Researcher: The target is a GIY-YIG nuclease family protein from Endozoicomonas.

Target sequence: MNWFVYIILASNNSLYTGITTNVERRWKEHAGEKKGGARFFNGKKPAALMYVEAGHNRSTASRREAAIKKMTRTQKEALLKEKQNIASNYAEVLSVETRL

Starting minibinder: SISETLRKIAAYADGLYRAREMGLTAMLPFLKELRREIERTLREAEKGSDPAAITQAKVLRNQIRRADENIRKTEEMLRRARRRQ

The two are predicted to dock like this:
């Protein structure tokens, strides 16, 4: 079973770290398009999907999530330029839309 | 820097959510202003060739593409609204 570790930039410039088996579904949940988004996004909206890391099972993803949550902002930003970052594969769901 | 790039992207998203509270006529010039700021940031990132600058430019090009789509959708909505009059 494939698990992903991800980082989402919020509209107030904060960073959210999570894990999921389906990045596109999880984005829609956080954006309010589906139920189940994290309470982190109450009062602030997802702005962009900045980081996605593949190659995990649930156990390794959970440990990686915890490790990333302990990082400073500067350390999290450094992850964005790392080669394992596959966030660009999700270009169609990476940004905020006007959705009128 | 990556930090500055993230601030600009977050600010764009905040502005876009606020634009939803505007009337259609006011929304379009506001969206164009938001796009211009992202474009300025992209031009700065493109001056560098290090991995951070490459990452910044990649992210900002995606944001420009989305900003242009939002503008196109808003223009279409305005055309439809004007045809009903």
């Amino acid at each position: 079973m494939n698990w992903f570790v991800y980082i989402i930039l919020a509209s107030n410039n904060s960073l959210y770290t999570g894990i999921t088996t389906n990045v596109e579904r999880r984005w829609k949940e956080h954006a309010g398009e589906k139920k189940g988004g994290a309470r982190f996004f109450n009062g602030k909206k997802p702005a962009a999907l900045m980081y996605v890391e593949a190659g995990h099972n649930r156990s390794t993803a959970s440990r990686r999530e915890a490790a990333i949550k302990k990082m400073t902002r500067t350390q999290k930003e450094a992850l964005l330029k790392e080669k394992q970052n596959i966030a660009s594969n999700y270009a169609e769901v990476l940004s905020v839309e006007t959705r009128l | 820097s990556i930090s500055e790039t993230l601030r600009k992207i977050a600010a764009y998203a905040d502005g876009l959510y606020r634009a939803r509270e505007m009337g259609l006529t006011a929304m379009l010039p506001f969206l164009k202003e938001l796009r211009r700021e992202i474009e300025r940031t992209l031009r700065e990132a493109e001056k560098g060739s290090d991995p951070a600058a490459i990452t910044q430019a990649k992210v900002l090009r995606n944001q420009i593409r989305r900003a242009d789509e939002n503008i196109r959708k808003t223009e279409e909505m305005l055309r439809r609204a004007r045809r009903r009059q």

All structures and binding effects here are computed, not measured.

Suppose I claim that the A13H variant binds better than the starting design. Agree or disagree?

Modeller: Disagree; it is predicted to bind far worse. Binder A13, in helix 1, rests against target A47, and with histidine there no reliable binding pose emerges. This arrangement may leave little room for more than a methyl group.

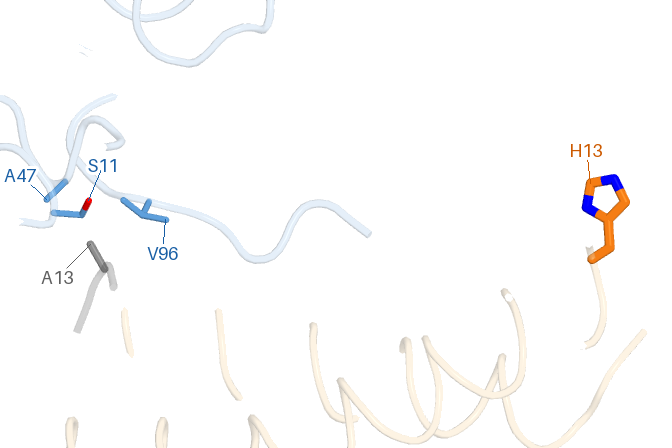
Binder mutation A13H near target S11, A47 and V96, with the old side chain gray, the new one orange and target residues blue. In every panel, a dashed line is a polar contact in that particular model; a bond that most other predictions lack is treated as absent in the text.

Researcher: What would A13I do to target engagement?

Modeller: Probably weaken it. Alanine's contact with target A47 again gives way to an uncertain pose. Isoleucine is nonpolar, so bulk seems a likelier problem than polarity in this setting.

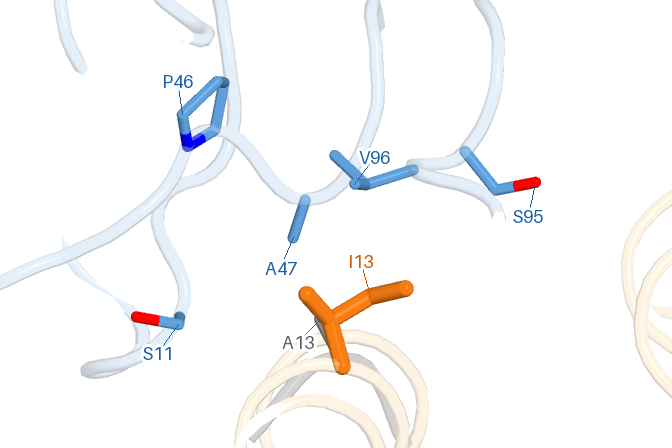
Binder mutation A13I with target S11, P46, A47, S95 and V96.

Researcher: Tighter or looser binding after R66Q?

Modeller: Much tighter, by prediction. In helix 3, binder R66 forms a salt bridge with target E97 and hydrogen bonds to S95 and the backbone of A91 and E92. Glutamine simply lies against target V93, but its neighbours find new partners. Binder L16 trades target T98 for L94, binder R20 swaps a backbone hydrogen bond from target E97 to S95, and binder N70 bonds to the target's L94 backbone. Binder Y17 loses target V96.

A shorter, neutral side chain may let the target's C-terminal loop settle more comfortably. R66Q becomes the current lead.

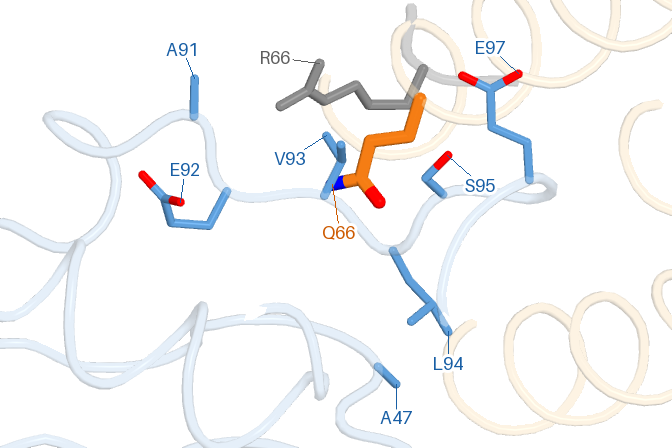
Binder mutation R66Q with target residues including E92, V93, S95 and E97.

Researcher: Adding D14M makes a better binder than the current lead. Do you agree?

Modeller: No, predicted binding is far worse. Both side chains only graze target S11 from helix 1, yet the binder shifts. Its L16, R20 and T55 lose contacts with target L94, S95 and L80 respectively, while its M27 and A52 reach target L100 and K81. An acid may suit the edge of the interface better than a greasy side chain, though the local contact explains little.

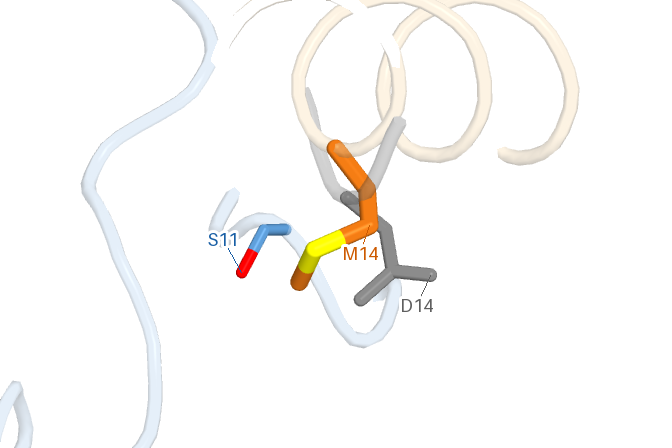
Binder mutation D14M beside target S11.

Researcher: What do you predict for engagement with A13F?

Modeller: Probably much weaker engagement. In the current lead, binder A13 nestles against target S11 and A47, whereas the phenylalanine variant has no dependable placement. I infer that this pose, too, lacks space for a large side chain.

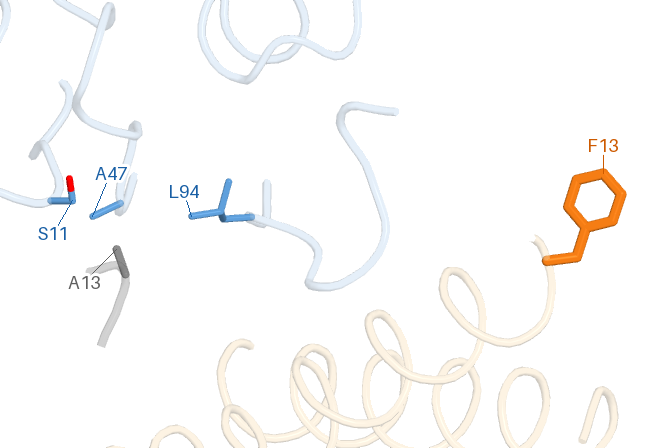
Binder mutation A13F with target S11, A47 and L94.

Researcher: Does R20W tighten or loosen binding?

Modeller: It is predicted to loosen it greatly. From helix 1, binder R20 donates hydrogen bonds to the backbone of target S95 and V96. With tryptophan, the complex is poorly defined. A rigid ring probably cannot reproduce the reach and bonding of arginine along this loop.

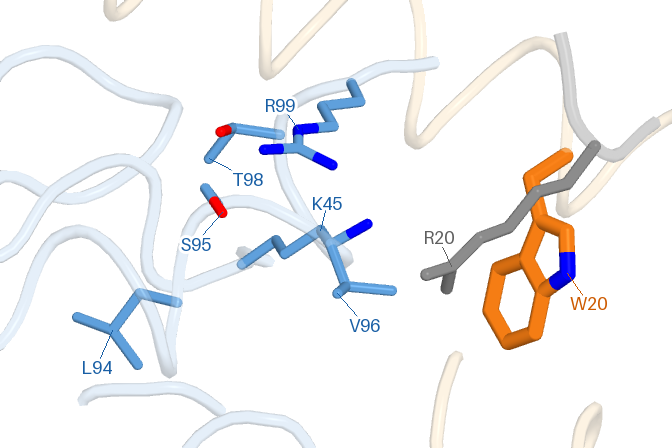
Binder mutation R20W with target residues including K45, S95, V96 and T98.

Researcher: My next claim is that A52Q improves on the current lead. Agree or disagree?

Modeller: Disagree; modelled binding is far worse. Binder A52, near the start of helix 3, only brushes target K81, and glutamine finds no lasting partner. The pose moves, bringing binder R20 onto target L100 but breaking the same contacts with target L94, S95 and L80 that D14M breaks. A small residue may help this helix end seat itself.

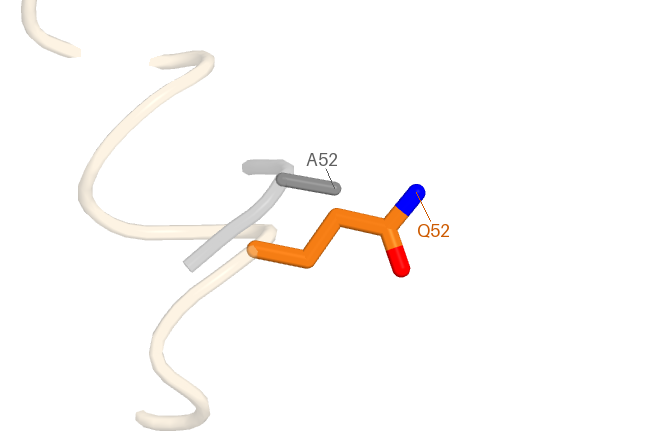
Binder mutation A52Q, with no target residue near enough to be drawn.

Researcher: How should L31M affect engagement?

Modeller: It probably weakens it sharply. Binder L31, in helix 2, leans on target V96, and methionine leaves the binding mode unresolved. Both are hydrophobic, so leucine's branched, less flexible shape may be what matters.

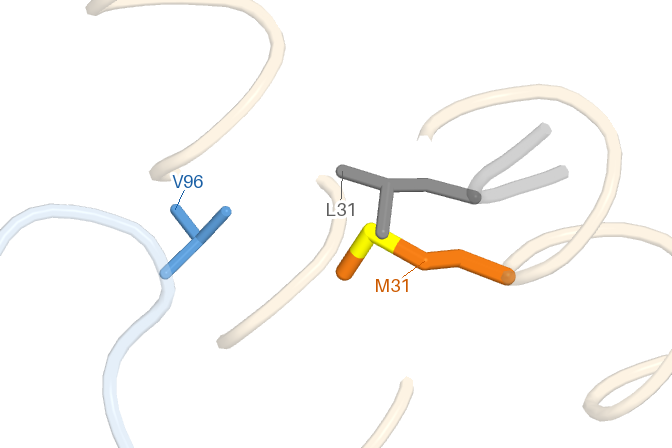
Binder mutation L31M beside target V96.

Researcher: Tighter or looser with R20Y?

Modeller: Far looser in the prediction. In place of arginine's hydrogen bonds to the target backbone at S95 and V96, there is no trustworthy pose. Tyrosine's hydroxyl is apparently a poor substitute for a charged guanidinium group.

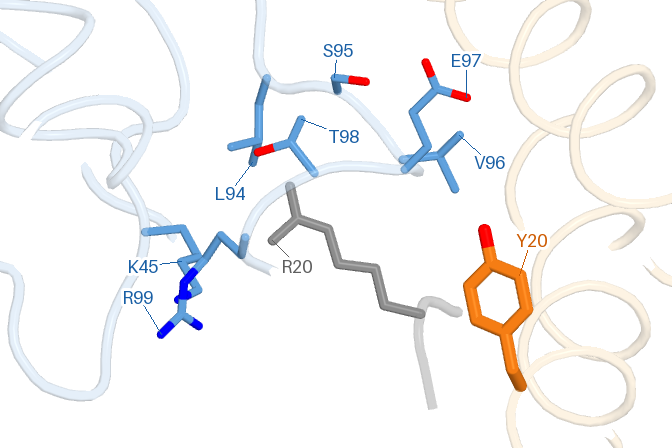
Binder mutation R20Y with target K45 and the stretch from L94 to R99.

Researcher: Would you agree that R20Q binds better than the current lead?

Modeller: I disagree; it is expected to bind far worse. Glutamine can donate hydrogen bonds, yet it also yields no settled complex. Aromatic bulk therefore cannot explain all the results at binder position 20. Holding the target loop may take arginine's length, its charge or both.

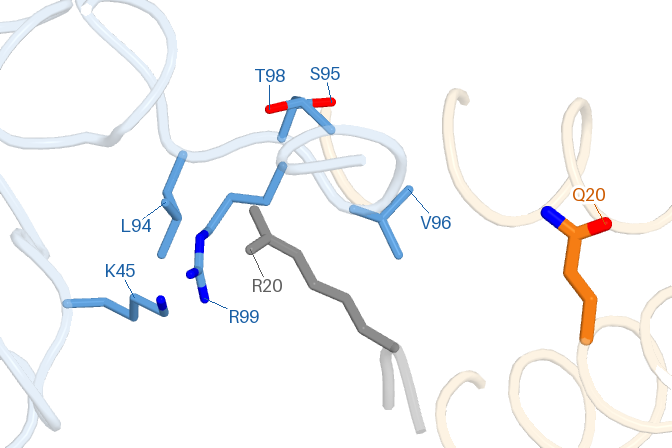
Binder mutation R20Q with target residues including L94, S95, V96 and T98.

Researcher: Predict the consequence of Q66K for engagement.

Modeller: Probably weaker engagement. Binder Q66 touches target V93, while lysine lies against target S95 in a shifted pose. Binder L16 returns from target L94 to T98, and binder M27 meets target L100. The backbone hydrogen bonds that binder R20 and N70 gain with R66Q disappear. Since arginine and lysine both trail glutamine, a long cationic side chain seems ill suited here, despite the target's nearby glutamates.

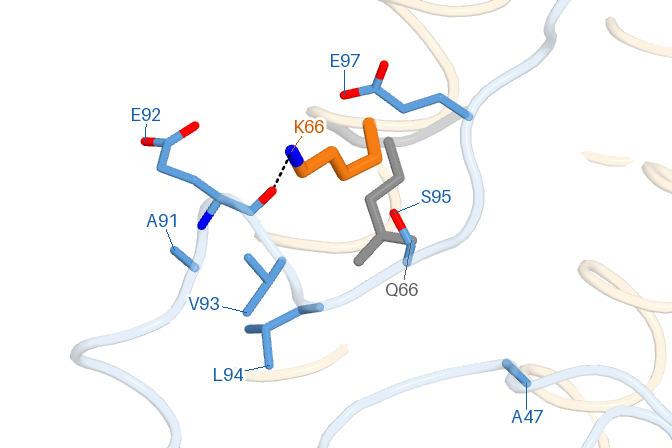
Binder mutation Q66K with target residues including E92, V93, L94, S95 and E97.

Researcher: Is binding tighter or looser after M27R?

Modeller: Tighter, as modelled. Binder M27, in helix 2, sits against target V96, whereas arginine only skims target L100. The pose changes so that binder R20 and L31 both press on target L100, and binder L16 leaves target L94 and V96 for T98.

The benefit may come from this repacking, since the new arginine does little directly. Binder R20 also gives up its bond to target S95, so that bond is not essential in every pose. R66Q+M27R is now the current lead.

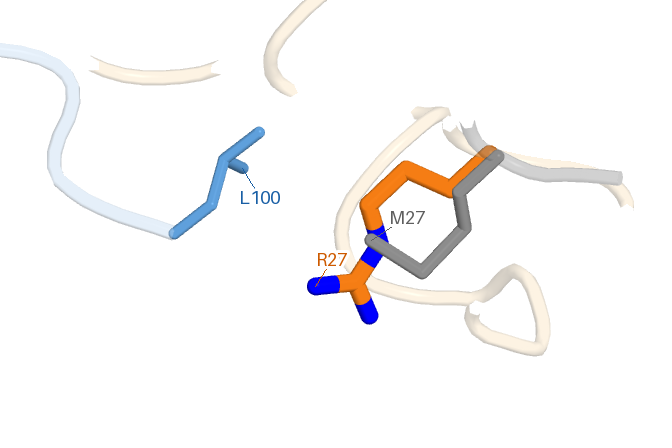
Binder mutation M27R near target L100.

Researcher: On this background, I claim A13F is the better binder. Agree or disagree?

Modeller: Disagree; it is predicted to be about equal. Phenylalanine keeps alanine's contact with target A47 and adds S11 and V96. Binder Q56 gains target M50, while binder Y17 loses target K45. The same mutation is very costly without M27R, which suggests that the room here depends on how the target loop lies. The current lead keeps alanine.

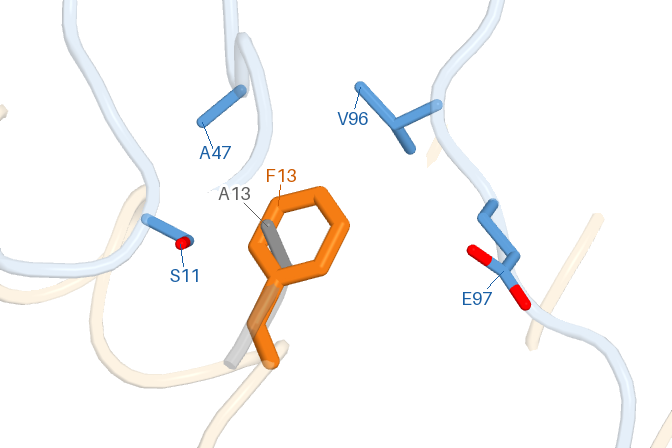
Binder mutation A13F with target S11, A47, V96 and E97.

Researcher: What happens to engagement with T55S?

Modeller: It probably becomes much weaker. Binder T55, in helix 3, rests on M50 in a target strand, but serine holds no stable contact. Binder N70 also loses its hydrogen bond to the backbone of target T98. Serine retains the hydroxyl, so threonine's methyl group is the likely contributor against that hydrophobic methionine.

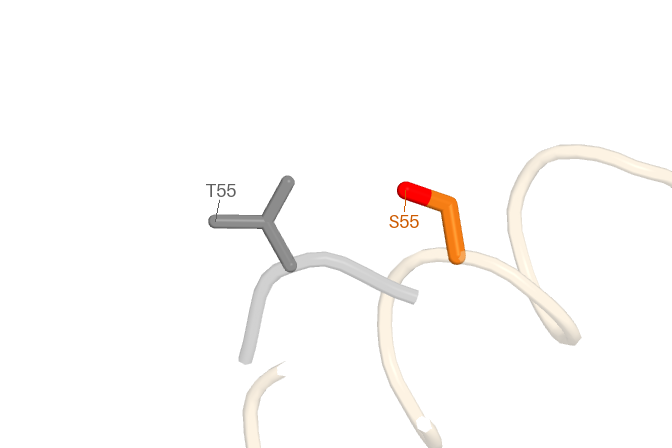
Binder mutation T55S, with no target residue close enough to show.

Researcher: And P51K, tighter or looser?

Modeller: Neither, really, in the prediction. At the start of helix 3, lysine preserves proline's contacts with target K81 and E82 and adds a hydrogen bond to the target's N85 backbone. Binder N62 also meets target E92. The cost of ordering a flexible lysine may offset these gains. Proline stays.

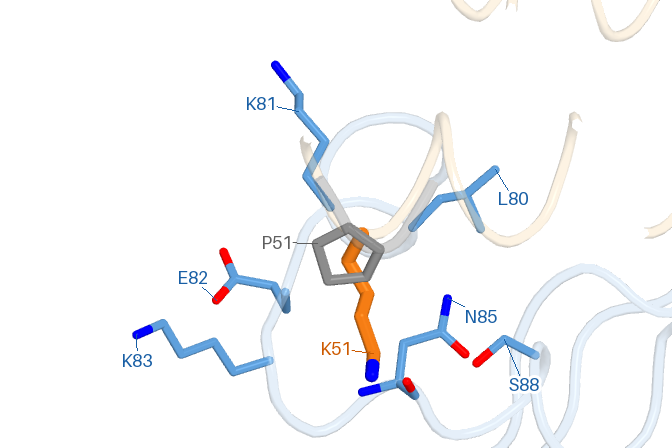
Binder mutation P51K with target residues including K81, E82 and N85.

Researcher: Take the claim that D14E binds better than the current lead. Do you agree?

Modeller: No, computed binding is about the same. Binder D14 touches target S11, and glutamate turns that contact into a hydrogen bond, while binder N70 loses its bond to the target's T98 backbone. Alongside D14M, this suggests that either acid serves better than methionine, although the backgrounds differ. Aspartate is retained.

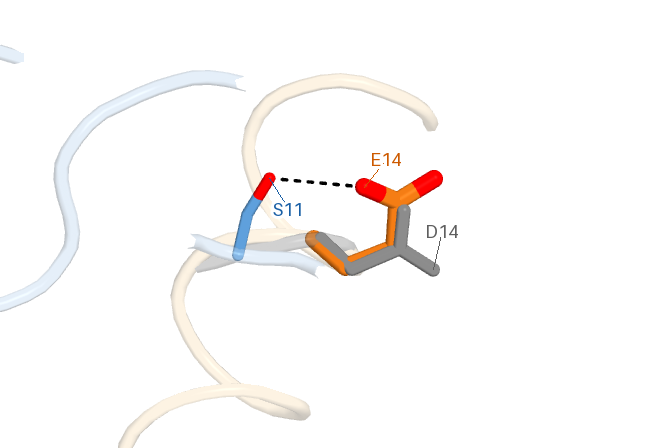
Binder mutation D14E beside target S11.

Researcher: What is the expected effect of L6W on engagement?

Modeller: Probably weaker engagement. Binder L6, in helix 1, fits among target L9, M50, E77 and L80. Tryptophan keeps the hydrophobic partners but loses E77. Binder I2 comes away from target E77 and K81, and binder L16 from target T98. New contacts, including binder R7 with target N13, apparently fail to compensate. The large ring may push this end of the helix outward.

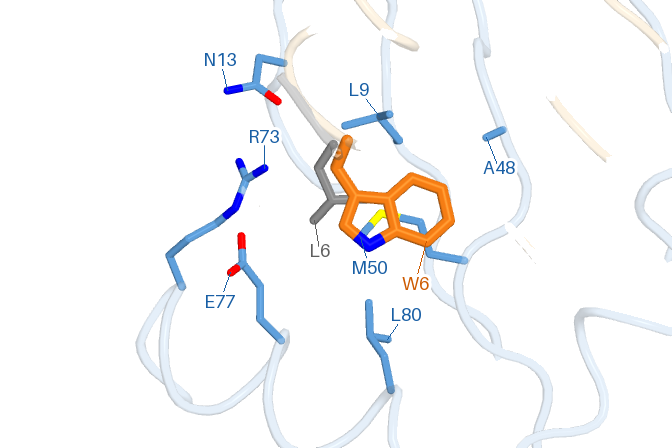
Binder mutation L6W with target residues including L9, M50, E77 and L80.

Researcher: Which design comes out best overall?

Modeller: R66Q+M27R, which has a confidently modelled interface and is predicted to bind far better than the starting design.

Its sequence: SISETLRKIAAYADGLYRAREMGLTARLPFLKELRREIERTLREAEKGSDPAAITQAKVLRNQIRQADENIRKTEEMLRRARRRQ

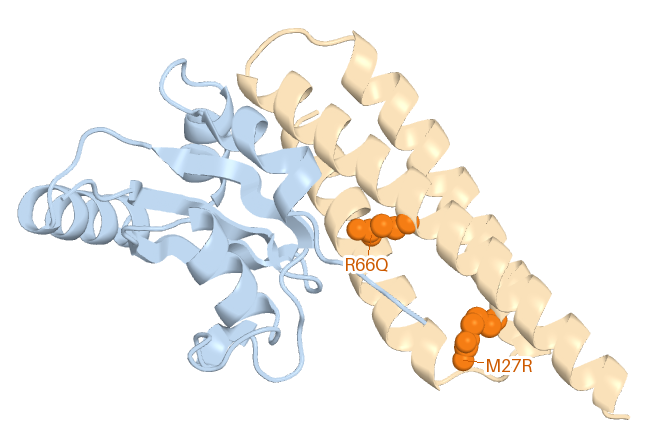
The whole final complex, with the target pale blue, the binder pale orange and the side chains changed by R66Q+M27R as orange spheres.

Researcher: What does this target want from a binder?

Modeller: The predictions favor moderately sized nonpolar groups against the target's strands. Binder L6, I9 and A10 cover target L9, binder L6 and T55 meet target M50, and binder V59 sits on target A48. Fit appears to matter in both directions, since enlarging binder L6 to tryptophan and trimming T55 to serine both reduce predicted binding.

Along the target's C-terminal loop, they favor packing combined with neutral hydrogen bonding. Binder L16 lies on target T98, and binder A19, R20, L31 and N70 gather around target L100. The amides of binder N62, Q66 and N70 bond to the stretch from target S95 to T98. Among the residues compared, the binder does best with arginine at 20 and 27, leucine at 31 and glutamine at 66.

Elsewhere on the binder, the predictions support alanine at 52 and an acid at 14. Alanine is the safest choice at 13, where phenylalanine is tolerated only with M27R. They argue against a positive charge at 66, aromatics or glutamine at 20, methionine at 14 or 31, and glutamine at 52. Extra contacts alone are a poor guide, because both favored mutations do less directly at the interface while their neighbours rearrange against the loop.